# Reading an antibody interface on a DUF2442 protein

The starting design is an antibody Fv, made of a heavy chain (HC) and a light chain (LC), set against a DUF2442 domain-containing protein from Bacteroidota. Every structure and binding outcome here is computed, and none is measured.

Target: MENKIKIWFDESQIFIKTILGEQKSMPLKWFPKLLNASKEEREDYSISPFGIHWENIDEDLSFEGFNSFSK

Starting design: VH: QVQLQQSGGGSVKPGGSLKLSCSASGFTVSSYLFSWVRQTPEKRLEWVASMMRSGTAPYPDTVKGRFTISRDTVKNIVYLQMSSLRSEDTAMYYCVRKSDDSAYWGQGTTVTVSS VL: DVLLTQTPLSLPVSLGEQASISCRSSQSILSYSGTIYLEWYLQKPGQSPKLLIYKVSNRASGVPDRFSGSGSGTDFTLKISRVEAEDLGIYYCFQSLNGRSTFGGGTKLEIK

This is the structural model for those sequences.
């Protein structure tokens, strides 16, 4: 029951769907390592209280960042 | 074995600066999330800084702009640079290596800010 | 920021009795992933705090099963089924929603 968040990408944004069903996004241009990552790299993440971590490419996205950004 | 050895505390007048050190052994500091947590004389615990594995470093508003967490991956040390210190910053400061299911705390370093 | 309110502030008990400590959050601490990062720490005299319970109800390694955590929403509870002398100290609840961590004010467990 741990990771119920859905994560996906288009050419310009990263999207999440929260446990409560809310869709949020942030611009990928803010995260160059994630923008330039392979599909396998983008799928290899972990979740913490802070947010989403792609440890193999040293990128973090905060949940607070998704709260602050309105599409 | 995991060990966190702290140093760098002391007494300073208001407006002064101190740099706290947290020397790690048994693991690499860049591989873990670190936090600094302080305990006031009234025994209240307060989070004051974190550093993610990537180097991202959040702070609470009470210390943002005055405190900076950093690390030296060669020496395997995590630091807390404190500036513009106030009397309310007087506390025992702990470094903490944190994961979802564990927390390793250093022994604590006392900081006293008084005139 | 999320305020955590602990009750009671002081809890005198006899050895072998059950102890119960309440922690109430000022708002929901349900993260976007569905995880509630609510923890309990014990600080024994002269020591650094030690993790007892993580994610509401999971015991950390080495923590005896007489310690249990529960709760949902904004109301969380730590129970000690049979208090032993080694359990004395100050208990803190802790939350870390969005990486902005806060602690409860503490509950001092002491022998009658």

Numbering runs sequentially along each chain. Binder residues carry HC or LC, and residues without a prefix belong to the target.

The HC binds through CDR-H2. HC Met52, HC Thr56 and HC Pro58 gather around the target's Phe50, while HC Arg53 and HC Ser54 meet the acidic Glu55, Asp58 and Asp60. CDR-L3 and LC Tyr37 lie against Pro49, and LC Tyr32 rests among Ile16, Thr18, Lys24, Phe63 and Asn67. Each variant is compared with its parent, the best design up to that point.

## The light-chain loops and CDR-H2

What happens when HC Arg53 goes to Glu and LC Tyr32 to Phe? The result is a predicted loss, with no reliable pose. In the parent, HC Arg53 forms a salt bridge with Glu55, and LC Tyr32 hydrogen-bonds to Asn67. Glutamate would put like charges together, and phenylalanine lacks tyrosine's hydroxyl, so either edit could be responsible.

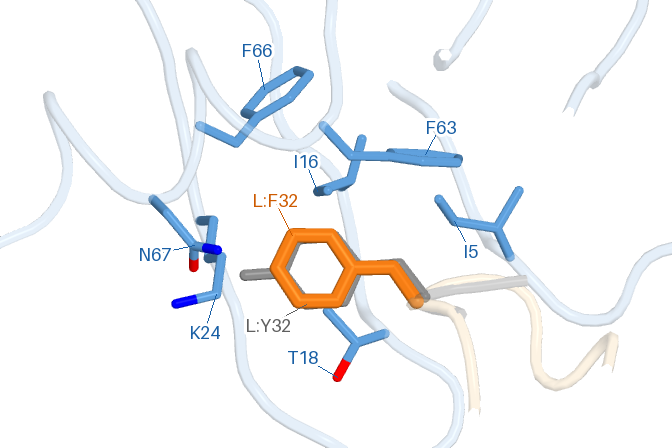
LC Tyr32 to Phe near Ile16, Phe63 and Asn67, with the old side chain in gray, the new one in orange and target residues in blue. Here and below, any dashes link polar atoms that lie close in one sampled model; the description keeps to bonds found in a majority of the models.

How does CDR-L3 respond to LC Gly99 to Lys with LC Arg100 to Gln? This variant ranks far lower and cannot be placed with confidence. LC Gly99 makes a backbone hydrogen bond with Pro49, while LC Arg100 only grazes Glu64. Glycine allows turns that other residues find difficult, so lysine may distort the loop, though glutamine also removes a charge near Glu64.

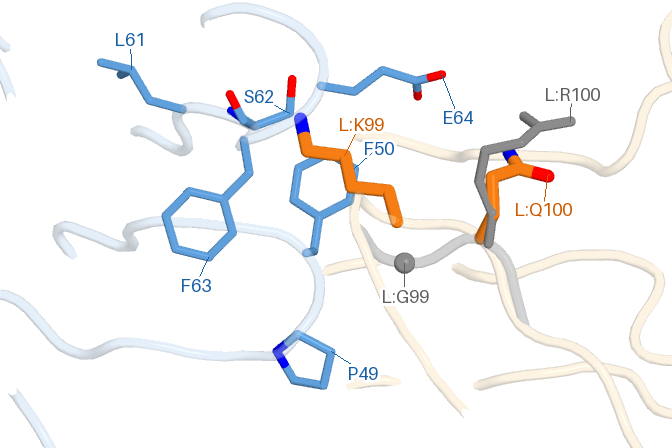
LC Gly99 to Lys and LC Arg100 to Gln, laid onto the parent's pose near Pro49, Phe50 and Glu64.

What about three serines at once: HC Ser54 to Arg, LC Ser31 to Asp and LC Ser33 to Thr? The set is computed to be unfavorable, and its pose is uncertain. In the parent, HC Ser54 hydrogen-bonds to Asp60, LC Ser31 brushes Ile19, and the LC Ser33 backbone pairs with Lys4. Larger side chains might disturb these contacts, but none can be singled out.

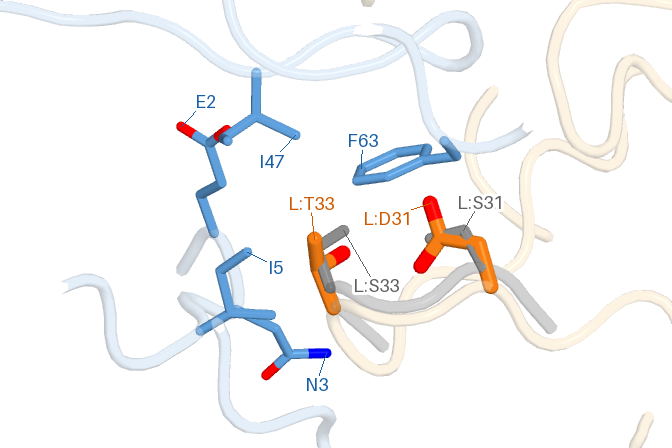
LC Ser33 to Thr and LC Ser31 to Asp near Asn3, Ile5 and Ile47.

## Around the target's Pro49 and Phe50

What does HC Pro58 to Phe do alone? It is predicted to be harmless, ranking about level with the parent, which stays. Proline touches only Phe50, whereas the aromatic ring also reaches Ser62 and Glu64. Elsewhere, LC Arg100 gains a salt bridge with Glu64, and HC Ser54 adds a backbone hydrogen bond to Asp60. The contacts do not explain why this brings no advantage.

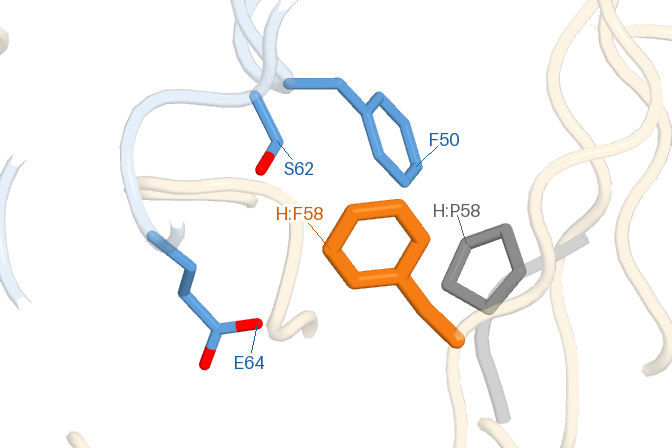
HC Pro58 to Phe beside Phe50, Ser62 and Glu64.

How do two tryptophans fare, HC Leu33 to Trp and LC Tyr37 to Trp? They bring a predicted gain, and both are carried forward. HC Leu33 has no lasting contact, but HC Trp33 reaches Ser48, Pro49 and Phe50. LC Trp37 lies against Ser48 and Pro49, as the tyrosine did. Nearby, HC Arg53 now touches His53 and HC Ser54 touches Glu59. Broad aromatic faces suit proline and phenylalanine rings, so fuller coverage of this loop is a plausible cause, although the credit belongs to the pair.

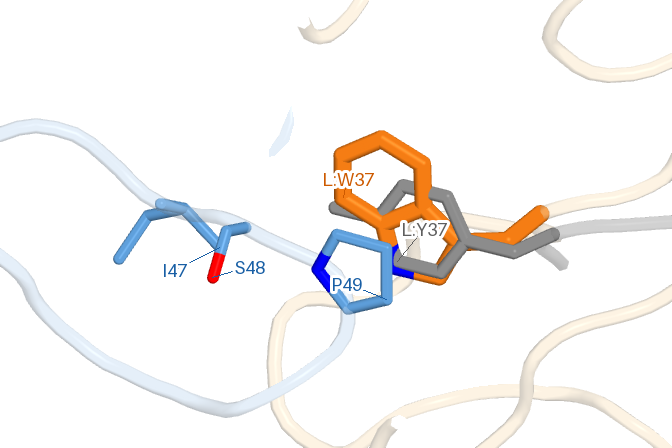
LC Tyr37 to Trp beside Ile47, Ser48 and Pro49.

And HC Pro58 to Phe on this new parent? The variant ranks higher, and the edit is kept. As before, the ring holds Phe50 and extends to Ser62 and Glu64, so its own contacts do not explain the different result. Perhaps the tryptophans steady the loop it leans on. An edit's value can depend on its background.

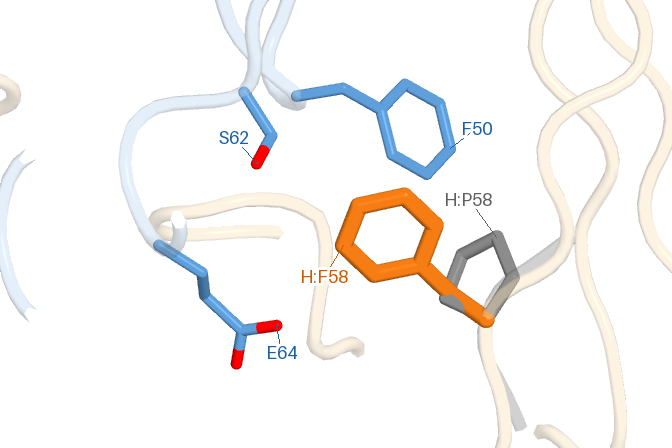
HC Pro58 to Phe in the tryptophan-bearing design, with Phe50, Ser62 and Glu64.

Next, what comes of HC Ser50 to Leu with LC Ser96 to Arg? A large loss is predicted, and no dependable pose emerges. In the parent, HC Ser50 touches Phe50 and LC Ser96 touches Pro49. Both sit against a loop already flanked by aromatic rings, so the longer side chains may lack room.

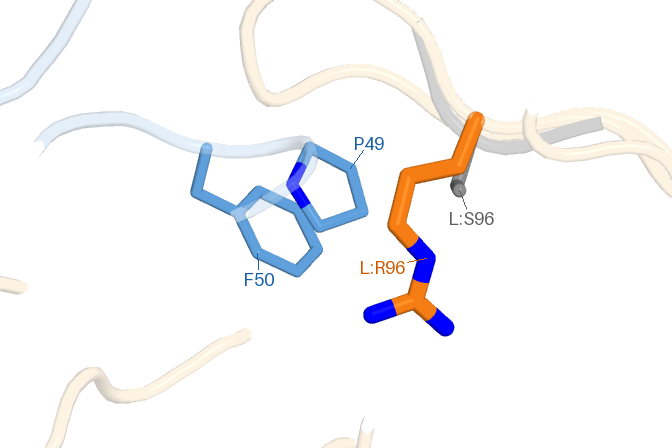
LC Ser96 to Arg near Pro49 and Phe50.

## CDR-H2, the acidic stretch and neighboring contacts

What follows from HC Ser54 to Tyr and LC Ser96 to Asp? The pair is computed to be strongly unfavorable. HC Tyr54 keeps the backbone hydrogen bond to Asp60 and reaches Glu55, but loses serine's side-chain bond to Asp60. LC Asp96 touches Phe50 as well as Pro49, while HC Ser50 loses Phe50. Despite further new contacts from HC Met52 and HC Arg53, a carboxylate against nonpolar rings, or bulk among the target's acids, may cost more than it returns.

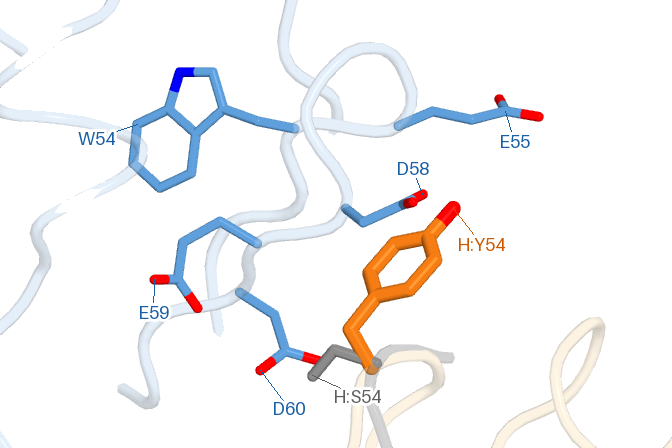
HC Ser54 to Tyr beside Glu55, Asp58, Glu59 and Asp60.

Where does a variant with HC Trp33 to Pro, LC Leu30 to Pro and LC Leu97 to Arg land? It ranks far lower, and the binder shifts. HC Pro33 gives up the tryptophan's hold on Ser48, Pro49 and Phe50. LC Pro30 leaves Ile19 and Leu20 and merely skims Met1 and Asn3, while LC Arg97 stays as marginal to Pro49 as the leucine was. New contacts with Asp58 and the target's N-terminus apparently cannot replace the lost nonpolar ones.

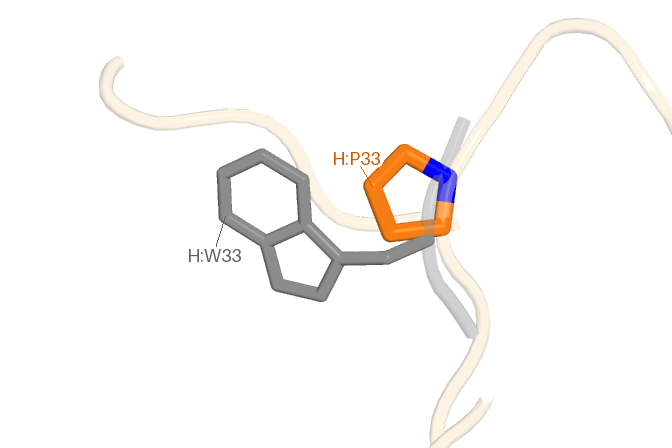
HC Trp33 to Pro, with the parent laid onto the new pose and no target residue close enough to draw.

What is the effect of HC Trp33 to Phe, HC Met52 to Gln and HC Arg53 to His? Together they are predicted to be very harmful. HC Phe33 retains Phe50 but misses Ser48 and Pro49. HC Gln52 meets Phe50 and Asp60 as methionine did, with a more polar side chain. HC His53 still touches the target's His53, but the arginine's salt bridge with Glu55 and hydrogen bond to Ser46 are gone. Shorter reach and lost charge could both contribute.

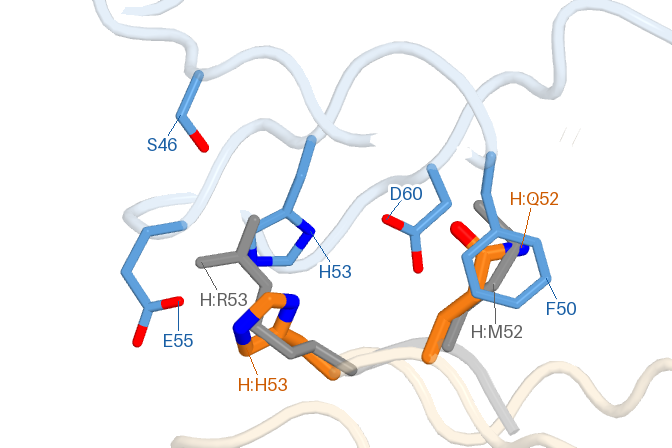
HC Arg53 to His and HC Met52 to Gln near the target's Phe50, His53, Glu55 and Asp60.

How much do HC Phe58 to Leu and LC Arg100 to Gly change things? The variant ranks about the same, so the parent remains. Leucine keeps Phe50 and Glu64 but misses Ser62, and glycine drops the salt bridge with Glu64. Some hydrogen bonds disappear elsewhere, while HC Ser54 forms new ones to His53 and the Asp58 backbone. The salt bridge seems dispensable here, and leucine may be an adequate partner for Phe50.

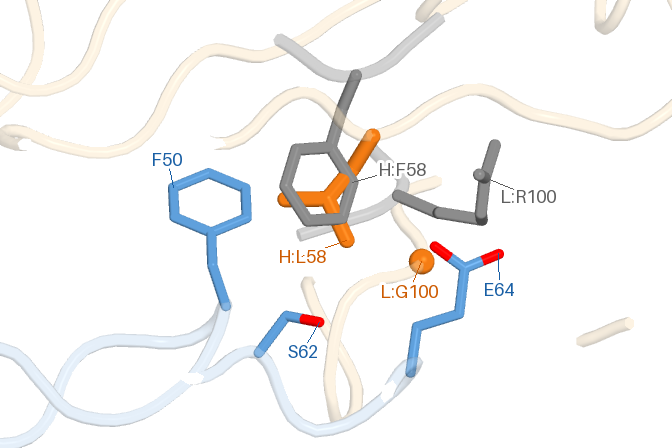
HC Phe58 to Leu and LC Arg100 to Gly beside Phe50, Ser62 and Glu64.

What if HC Ser54 goes to Arg and LC Ser96 to Val? This gives a predicted loss. HC Arg54 forms a salt bridge with Glu59 and a hydrogen bond to the Asp58 backbone, but loses serine's side-chain bond to Asp60 and approaches the positive Lys33. LC Val96 still touches Pro49, yet LC Asn98 loses its backbone bond there and LC Arg100 its salt bridge. Charge repulsion or a disturbed CDR-L3 may outweigh the new ion pair.

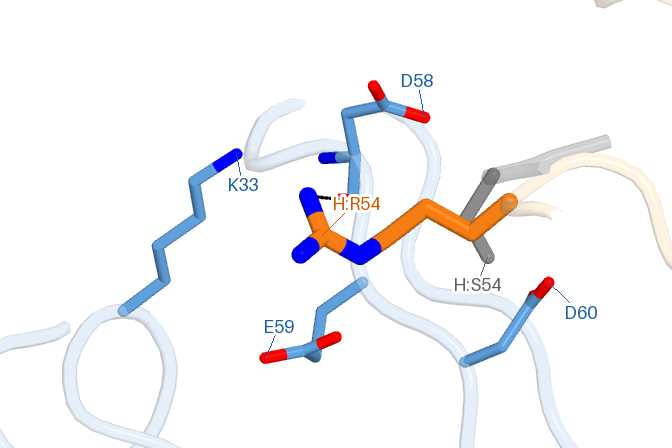
HC Ser54 to Arg among Lys33, Asp58, Glu59 and Asp60.

How does the interface take HC Phe58 to Arg, LC Ser96 to Glu and LC Arg100 to Lys? The computed effect is highly unfavorable, with no trustworthy pose. The first two edits put charges where the parent has uncharged contacts with Phe50 and Pro49. They are likelier causes than the lysine, which keeps a positive charge for Glu64, though nothing isolates them.

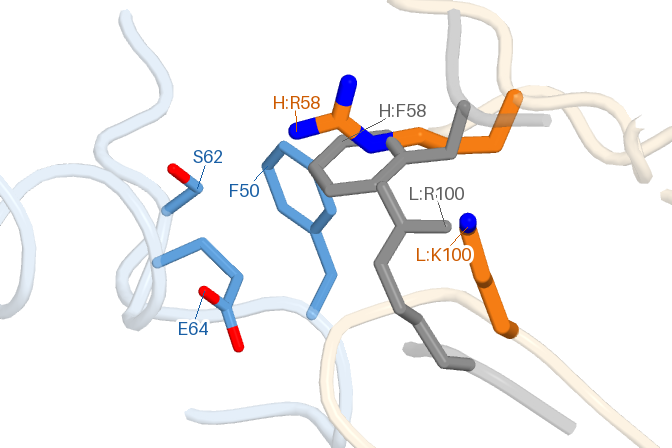
HC Phe58 to Arg and LC Arg100 to Lys near Phe50, Ser62 and Glu64.

What do HC Ser54 to Ala, HC Lys98 to Arg and LC Ser33 to Asp do together? They are predicted to be helpful, and all three enter the parent. HC Ala54 loses the hydroxyl but stays against Asp58, Glu59 and Asp60, keeping its backbone bond to Asp60. HC Gly55 and HC Thr56 now add their own, suggesting that the loop settles around that residue. LC Asp33 rests against Ile5 and Ile47, which serine only brushed, although these are not obvious partners for an acid. HC Arg98, like the lysine, makes no persistent contact. Which edit matters most is unresolved.

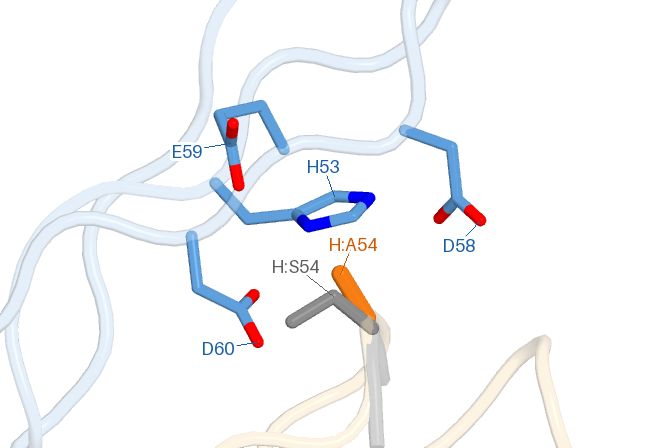
HC Ser54 to Ala beside His53, Asp58, Glu59 and Asp60.

And what of HC Ala54 to Leu, LC Tyr32 to Arg and LC Asp33 to Lys? They produce a large predicted loss and leave the pose unresolved. Leucine adds bulk where the loop meets Asp60. Arginine replaces a ring nestled against Ile16 and Phe63 with a positive charge near Lys24, and lysine reverses the charge beside Ile5 and Ile47. Any of these could unsettle the interface.

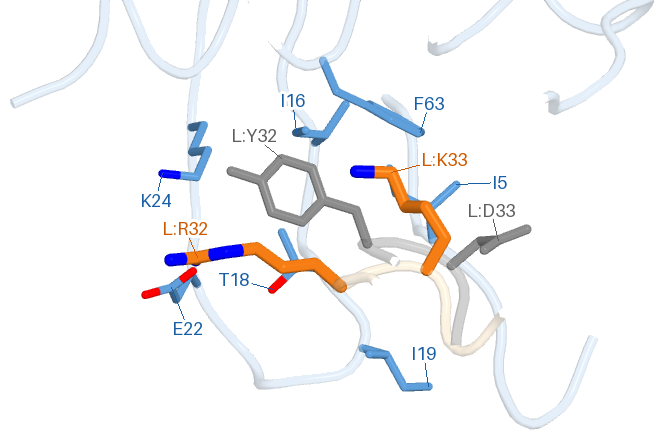
LC Tyr32 to Arg and LC Asp33 to Lys, laid onto the parent's pose near Ile5, Ile16, Lys24 and Phe63.

## The whole interface

The best design carries HC Trp33, HC Ala54, HC Phe58, HC Arg98, LC Asp33 and LC Trp37. It ranks far higher than the start, and its interface is predicted with confidence.

Final design: VH: QVQLQQSGGGSVKPGGSLKLSCSASGFTVSSYWFSWVRQTPEKRLEWVASMMRAGTAFYPDTVKGRFTISRDTVKNIVYLQMSSLRSEDTAMYYCVRRSDDSAYWGQGTTVTVSS VL: DVLLTQTPLSLPVSLGEQASISCRSSQSILSYDGTIWLEWYLQKPGQSPKLLIYKVSNRASGVPDRFSGSGSGTDFTLKISRVEAEDLGIYYCFQSLNGRSTFGGGTKLEIK

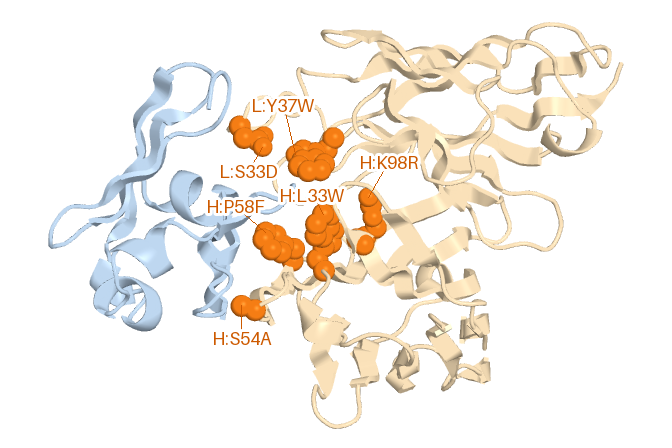
The final complex, with the target in pale blue, the binder in pale orange and side chains that differ from the start as orange spheres.

## What this target wants

The predictions favor broad nonpolar side chains around the target's Ser48, Pro49 and Phe50: HC Trp33, LC Trp37 and HC Phe58, with leucine a possible alternative at HC 58. Alongside them, the best design keeps HC Met52, small residues at HC 50 and LC 96, and backbone bonds from LC Asn98 and LC Gly99 to Pro49.

Along the acidic stretch, they favor HC Arg53 facing Glu55 and a small residue at HC 54, with the CDR-H2 backbone bonding to Asp60. In CDR-L1, they favor keeping LC Leu30 against Ile19 and Leu20, and LC Tyr32 for both its ring and its hydrogen bond to Asn67. The salt bridge from LC Arg100 to Glu64 appears optional.

The changes to avoid are bulk at HC 54, charge or bulk at LC 96, a smaller residue at HC 33, and replacement of HC Arg53 or LC Tyr32. Each comes only in combination with other edits, so these are recurring patterns in the predictions, and their individual effects remain uncertain.